# Nanobody variants against a bacterial YdhG-like domain-containing protein

A loop tyrosine is the most distinctive residue of this site on a bacterial YdhG-like domain-containing protein. In the starting model, side chains of a nanobody (VHH) gather around it.

Target: MAETSRIDAYLNRLPEDQRTALNRVRKQVRSLLPNAEETISYGMPAFKVGDRAVVWFAGWKAHCSIYPLTDRFLRSHSEALKGFQRTKGSLHFTPAVPIPDDLLAALVRERLGDLEREGPGE

Starting nanobody: QLQLVESGGGLVQAGGSLRLSCTASGSANIMGWFRQGPGKEREFVASIIVGSGYTYYVDSVKGRFTISRDNAKNTLYLQMNSLKSEDTAVYYCAALVYRGDGVTEHWGKGTRVTVSS

Predicted complex (target, then binder):
């Protein structure tokens, strides 16, 4: 409850178009991770399973971002990613050009796979 | 295996300044400063996205604290100006490193800052 309220506070400070776009991301991630903790980590909204973050997302002046974009995900989804700008470790999108649902789901599932390979309490 | 070593803490009068440093043994993707005051939970202070240079600050330090990074030295800084007694805490450096098959989080041991009135 309180952690969800902190993400609401973060999103309410964004321009309306970014708030809408990131709320869409939040809702889809929530549906994929119904038991994850919604919180703020490093100043950004994040979904955690246990004590480990699956994804972070943020609104910036010129775009939105989702983290992490790992090297493995880059290599395995390079074709789907060609339409999106990236910095190291970050996938950029905008309210006008949102992340497709299937690509977002793939990113979340790859992160869950990463966490399973690392094991609990690493 | 990323090692993070903080330095620069100390005793300072209210209104004064300190600069904290955190030397990392390698590169990271996101770095940040956190602090834990007496009897309080650890709280976020500031972060930087290493690739883009974007920064975040908790509201209570905006305009007073500046996070920055020297990429050549793998060193993170926190410039703290106009210090208040409420800034008294152990300050921790933290980093997120994206591996080819995961993300790992690393923490320093902390450096103490005491702000006297």
């Amino acid at each position: 409850m309180a952690e969800t309220s902190r993400i609401d506070a973060y999103l309410n400070r964004l321009p309306e178009d970014q708030r809408t776009a990131l709320n869409r991301v939040r809702k889809q991630v929530r549906s994929l991770l119904p038991n994850a903790e919604e919180t703020i980590s490093y100043g950004m909204p994040a979904f955690k399973v246990g004590d480990r973050a699956v994804v972070w997302f943020a609104g910036w002046k010129a775009h939105c971002s989702i983290y992490p974009l790992t090297d493995r995900f880059l290599r395995s989804h390079s074709e789907a990613l060609k339409g999106f700008q990236r910095t190291k470790g970050s996938l950029h999108f905008t309210p006008a050009v949102p992340i497709p649902d299937d690509l977002l789901a793939a990113l979340v599932r790859e992160r869950l796979g990463d966490l399973e390979r690392e094991g609990p309490g690493e | 295996q990323l090692q993070l070593v903080e330095s620069g803490g100390g005793l300072v009068q209210a209104g004064g300044s300190l600069r904290l440093s955190c030397t990392a043994s390698g590169s990271a993707n996101i770095m940040g400063w956190f602090r834990q005051g007496p009897g309080k939970e650890r709280e976020f202070v500031a972060s930087i996205i290493v690739g883009s240079g974007y920064t975040y600050y908790v509201d209570s330090v905006k305009g007073r604290f500046t996070i920055s990074r020297d990429n050549a030295k793998n060193t993170l800084y926190l410039q703290m100006n106009s210090l208040k007694s409420e800034d008294t805490a152990v300050y921790y450096c933290a980093a997120l490193v994206y591996r080819g098959d995961g993300v790992t989080e690393h923490w320093g041991k902390g450096t103490r800052v005491t702000v006297s009135s």

All structures and outcomes here are computed rather than measured, with each effect drawn from a comparison of predicted interfaces. Numbering is sequential along each chain and follows no antibody scheme, making the tyrosine target Y42. Swaps are always in the binder, and each round is built on and compared with the current lead, initially the starting nanobody.

Round 1. Grafting I30F onto the starting nanobody loosens its predicted grip on the target. Binder I30 rests against target Y42, and phenylalanine keeps that contact while also reaching target M44, W56 and Y67. The extra reach does not pay, perhaps because a rigid ring fits this space poorly. I30 stays.

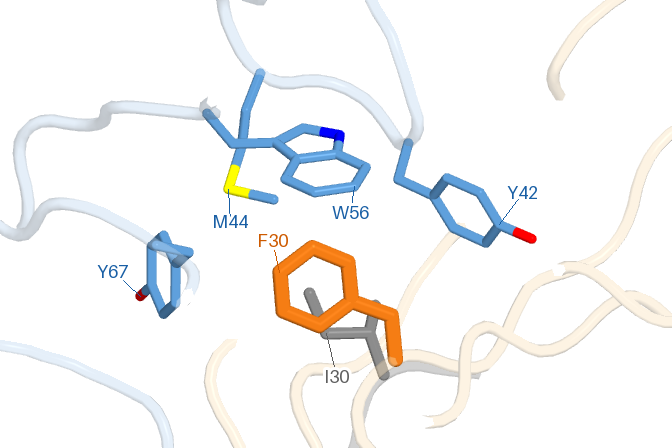
I30F beside target Y42, M44, W56 and Y67, with the old side chain gray, the new one orange and target residues blue. Each close-up shows one of several predicted models, with close polar atoms joined by dashes; the description keeps to bonds found in a majority of the models.

Round 2. The G100D mutant is classed as affinity-enhancing in the prediction. Binder G100 only grazes target T70, D71 and R72. Aspartate forms a salt bridge with target R75, lies against R72 and makes backbone-mediated hydrogen bonds with it. These gains apparently outweigh the like charge of nearby target D71, and the variant becomes the current lead.

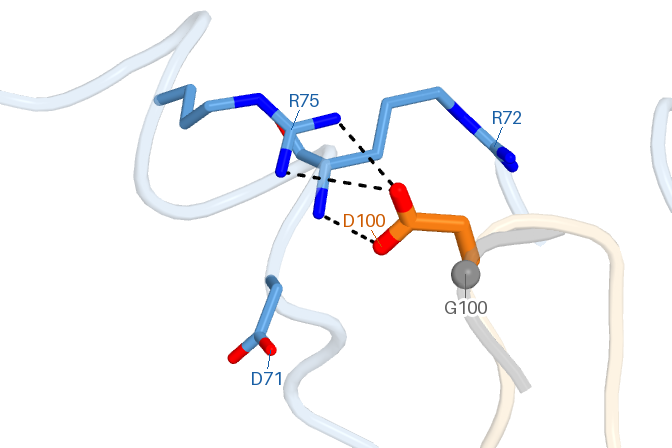
G100D with target D71, R72 and R75.

Round 3. With G102R, the binder is predicted to hold the target about as tightly as the current lead. Binder G102 has little contact with target R111, D114 and E118. Arginine lies against E118 and pairs with its charge, while binder D101 gains a salt bridge to target R72. Exposed ion pairs often barely repay the cost of shedding water, which may apply here. The swap is not kept.

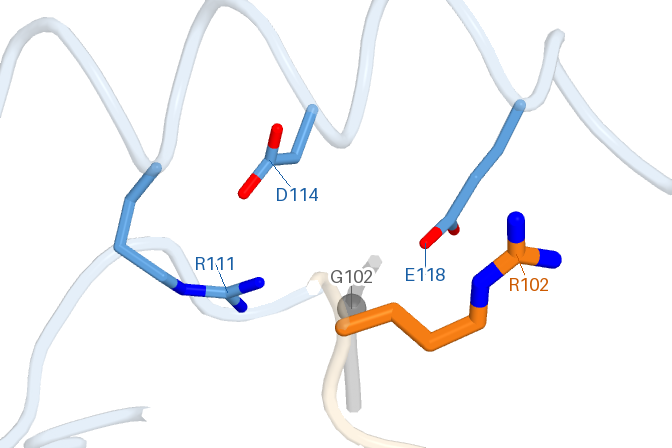
G102R near target R111, D114 and E118.

Round 4. Against the target, the D100G/G102S form is predicted to perform far worse than the current lead. Binder position 100 gives up target R72 and R75 for a backbone hydrogen bond with D71, while binder S102 meets target E118. Binder I49 also loses target Y67, and binder Y54 its hydrogen bond to target H63. Round 2 suggests that removing the aspartate contributes, but the serine's share is unknown. Neither swap is kept.

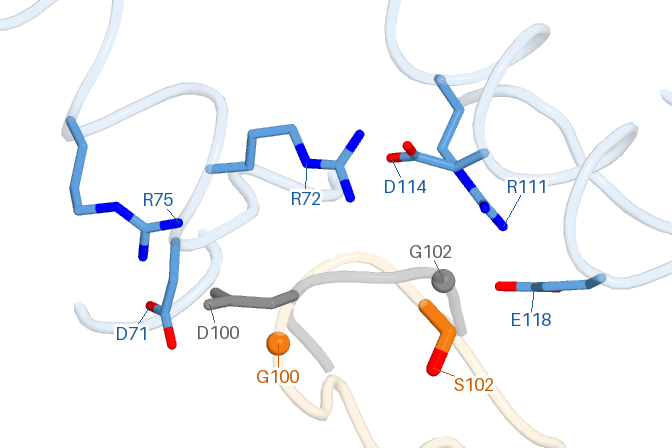
D100G/G102S with target D71, R72, R75, R111, D114 and E118.

Round 5. Grafting I49T onto the current lead greatly loosens its modelled grip. Binder I49 sits against a hydrophobic patch of target M44, W60 and Y67, whereas threonine only brushes Y67. Binder E105 also stops packing against target Y42. The smaller, more polar side chain probably leaves the patch poorly covered, and I49 stays.

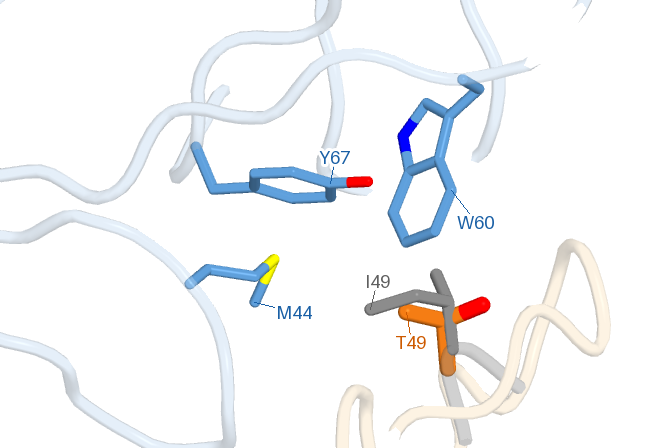
I49T facing target M44, W60 and Y67.

Round 6. The S47D mutant is classed as strongly affinity-reducing in the prediction. Binder S47 lies against target Y42 and hydrogen-bonds to its backbone. The variant cannot be placed reliably on the target, so its contacts are unknown. A plausible reading is that this close-fitting spot cannot take a larger, charged group. S47 stays.

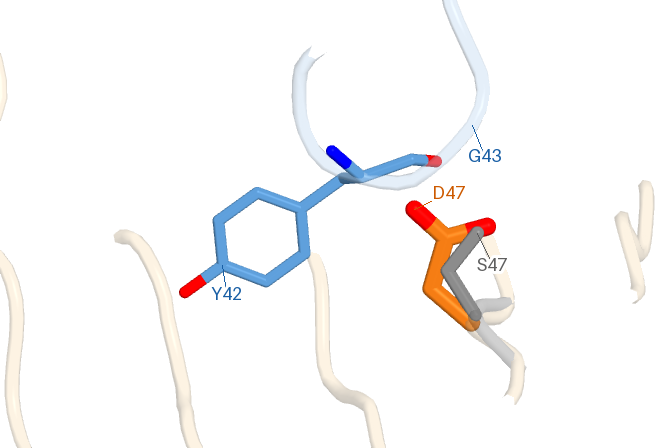
S47D laid onto the earlier design's pose, with target Y42 and G43.

Round 7. With I30A, the binder is expected to hold the target far more loosely. Alanine gives up target Y42 and finds no steady partner. Packing is also lost between binder I49 and target Y67, and between binder E105 and target Y42, suggesting that bulk at position 30 supports the surrounding interface. The swap is dropped.

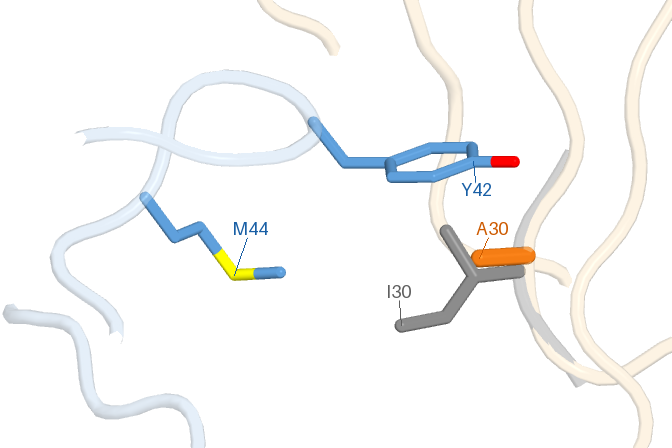
I30A beside target Y42 and M44.

Round 8. Against the target, the S47L form is computed to perform far worse than the current lead. Leucine has no hydroxyl to replace serine's hydrogen bond to the target Y42 backbone, and no dependable arrangement of the complex emerges. Since both a charged and a hydrophobic replacement fare badly, small size, the hydroxyl or both probably matter. Serine remains.

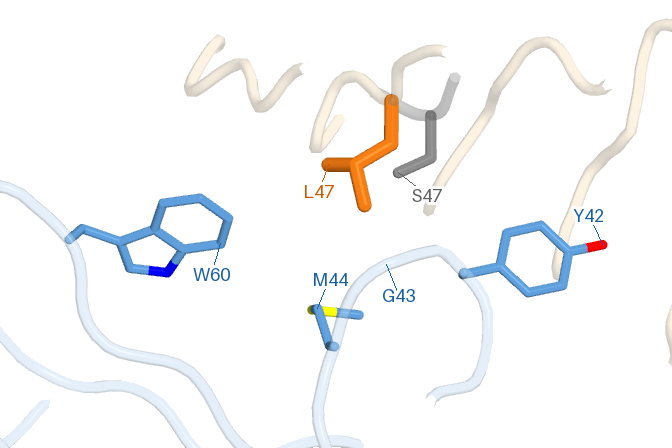
S47L with target Y42, G43, M44 and W60.

Round 9. Putting Y98N into the current lead weakens its predicted hold. The ring of binder Y98 lies on target loop residues P68 and G89, while asparagine only skims P68, L69 and G89. Proline and glycine offer good surfaces for an aromatic ring, and a short amide probably cannot cover them. The lead is unchanged.

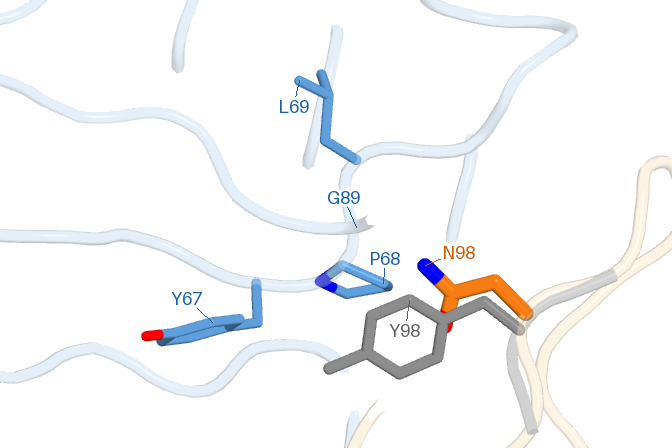
Y98N near target Y67, P68, L69 and G89.

Round 10. The prediction classes the V103E mutant as strongly affinity-reducing. Binder V103 nestles against target P68 and R111, and glutamate trades that packing for a salt bridge with R111. Binder Y98 gains target Y67, but binder E105 loses its packing on target Y42. Nonpolar fit seems to count for more here than charge pairing, and valine stays.

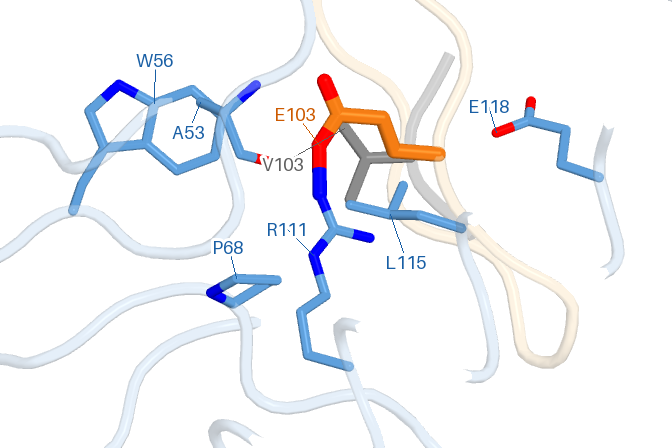
V103E among target A53, W56, P68, R111, L115 and E118.

Round 11. With Y54D/G102R, the binder is predicted to hold the target more tightly. Binder D54 keeps the tyrosine's contact with target W60 and a hydrogen bond to H63, though it no longer packs against H63. Binder R102 forms a salt bridge with target E118. Elsewhere, binder V103 exchanges target R111 for W56, and binder Y56 loses its packing on target Y10. G102R alone is neutral on the same lead in round 3, which points to Y54D or the combination, though the contacts give no clear reason. Both swaps carry forward.

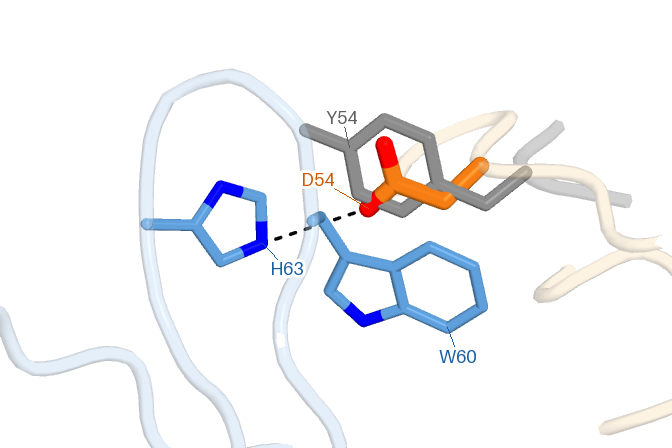
Y54D with target W60 and H63.

Round 12. Against the target, the G32P/R99Y form is modelled to perform worse than the current lead. Proline turns a glancing contact with target Y42 into packing, but binder I30, S47 and A94 all lose their packing on that tyrosine. Binder position 99 hardly reaches target T70 before or after, while binder D101 pairs with target R72 and nears the like charge of D114. Proline may disturb the pocket for Y42, although the swaps are not tested separately. Both are dropped.

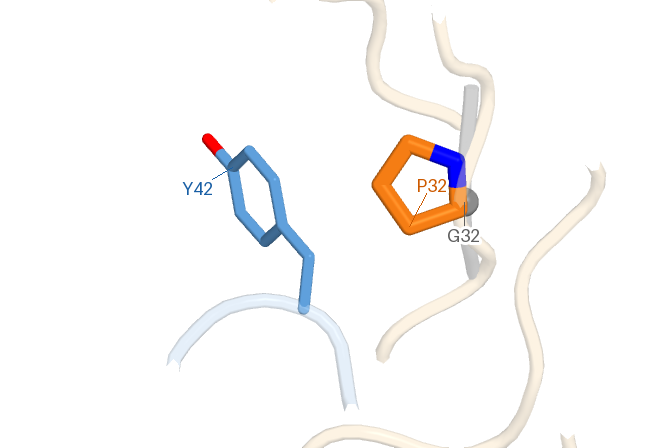
G32P beside target Y42.

Round 13. Grafting I30M onto the current lead leaves its predicted grip about the same. Methionine leaves target Y42 for target M44, W56 and Y67, and binder E105 loses its packing on Y42. Taken with the phenylalanine and alanine results, this suggests that a medium-sized aliphatic side chain matters more than any particular contact. I30 is retained.

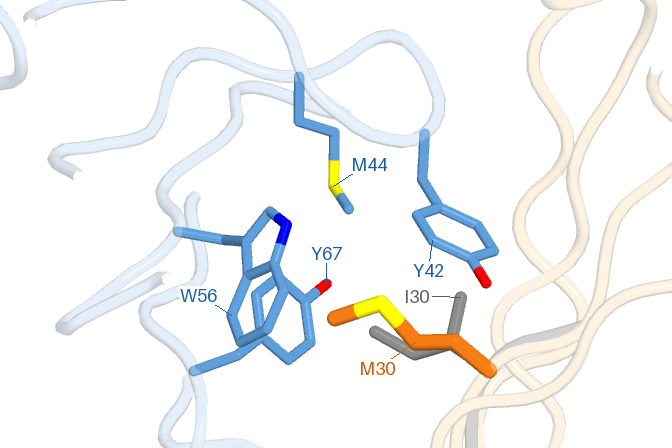
I30M with target Y42, M44, W56 and Y67.

Round 14. The Y98F mutant is classed as affinity-enhancing in the model. Binder F98 keeps the ring on target P68 and G89 and adds target Y67. Binder Y56 regains its packing on target Y10, as does binder V103 on target R111. Alongside round 9, this suggests that the ring is the useful part and settles better without its hydroxyl. The variant becomes the current lead.

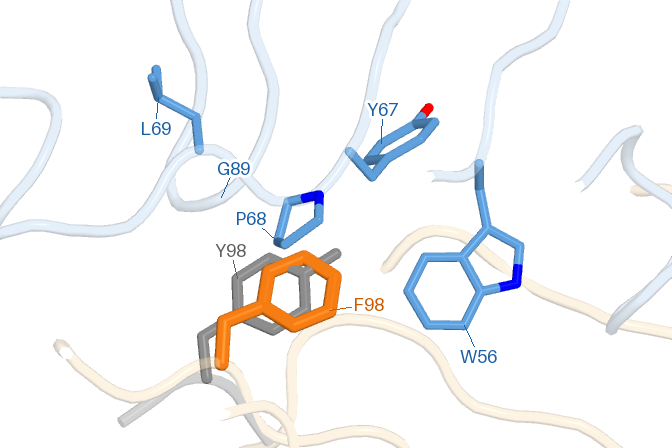
Y98F near target W56, Y67, P68, L69 and G89.

Round 15. With Y56H, the binder is expected to hold the target much as the current lead does. Binder Y56 contacts target Y10, G43 and W60. Histidine keeps these and adds target M44 and a hydrogen bond to Y10, but binder D54 loses its hydrogen bond to target H63. The gains and the loss may cancel, and the tyrosine stays.

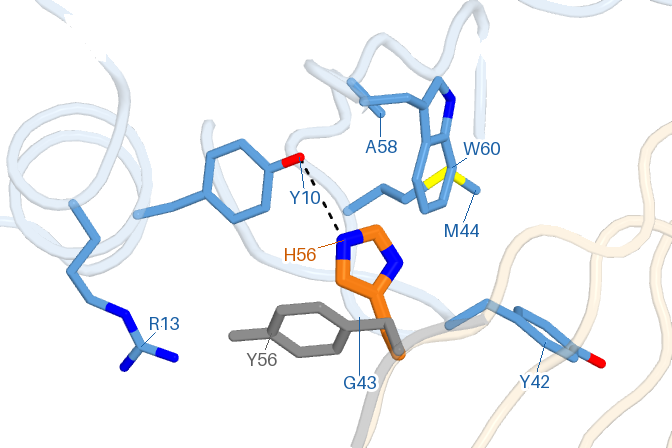
Y56H among target Y10, R13, Y42, G43, M44, A58 and W60.

Round 16. Against the target, the D101I/V103Q form is predicted to perform worse than the current lead. Binder D101 scarcely meets target R72 and D114, whereas isoleucine rests on D114. At binder position 103, glutamine keeps target W56 and R111 and hydrogen-bonds to R111 and the A53 backbone, but loses P68. Binder F98 shifts from target G89 to W56, and binder I30 and Y56 lose target Y67 and Y10 respectively. Disturbed packing may outweigh the new bonds, though neither swap can be singled out. Neither is kept.

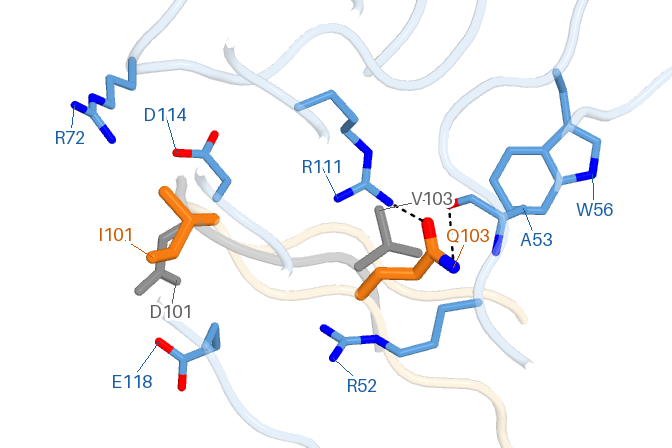
D101I/V103Q with target R52, A53, W56, R72, R111, D114 and E118.

Round 17. Adding D54M/F98H to the current lead greatly loosens its computed grip. Binder M54 touches target W60 and H63 but lacks the aspartate's hydrogen bond to H63. Binder H98 only grazes target Y67 and P68, where phenylalanine covers both along with G89. Either loss could contribute, and both swaps are dropped.

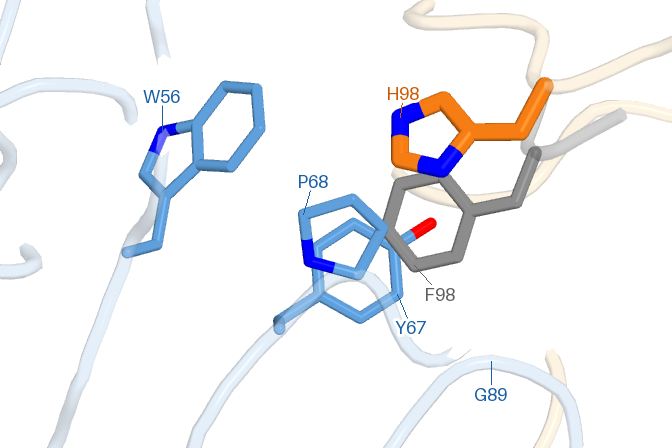
F98H near target W56, Y67, P68 and G89.

Round 18. The D101Y mutant is classed as roughly affinity-neutral in the prediction. Binder D101 makes only marginal contact with target R72 and D114, and tyrosine lies against R72. The position seems peripheral enough that this added contact counts for little. The aspartate stays.

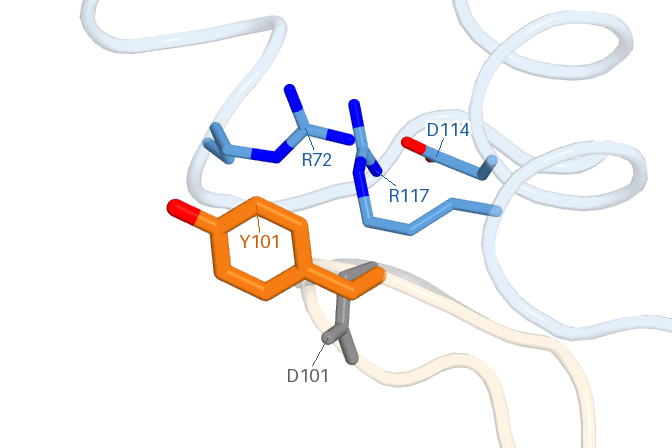
D101Y with target R72, D114 and R117.

The best design overall is the lead from round 14, which carries Y54D/Y98F/G100D/G102R. Its predicted binding ranks far above that of the start, and its interface is modelled with confidence.

Final nanobody: QLQLVESGGGLVQAGGSLRLSCTASGSANIMGWFRQGPGKEREFVASIIVGSGDTYYVDSVKGRFTISRDNAKNTLYLQMNSLKSEDTAVYYCAALVFRDDRVTEHWGKGTRVTVSS

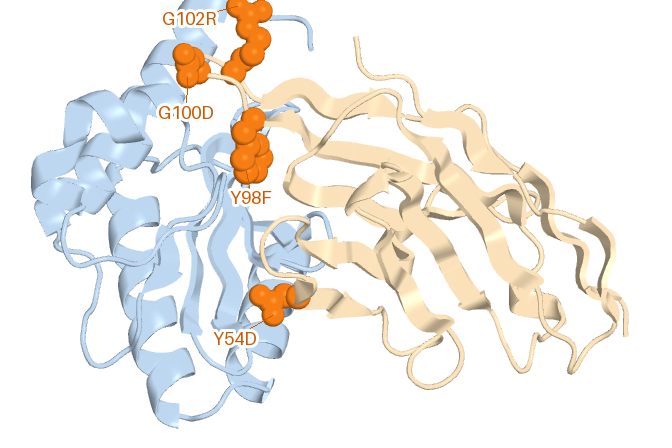
The whole final complex, with the target pale blue, the binder pale orange and side chains that differ from the start as orange spheres.

The predictions favor a binder that encloses target Y42, here with binder I30, F34, F44, S47, A94, L96 and E105. Within that pocket they favor serine at 47, bonded to the target backbone, and isoleucine or methionine at 30. The neighbouring hydrophobic surface suits nonpolar partners: binder I49 on target M44, W60 and Y67, binder F98 on target Y67, P68 and G89, and binder V103 on target W56, P68 and R111. Either tyrosine or histidine serves at binder position 56.

Among polar positions, the clearest preference is for binder D100 beside target R72 and R75. Binder D54, hydrogen-bonded to target H63, is favored together with binder R102 by target E118. Binder D59 pairs with target R13 but is never varied. The predictions argue against aspartate or leucine at binder position 47, alanine or phenylalanine at 30, small polar residues at 49 or 98, and trading the packing at 103 for a salt bridge.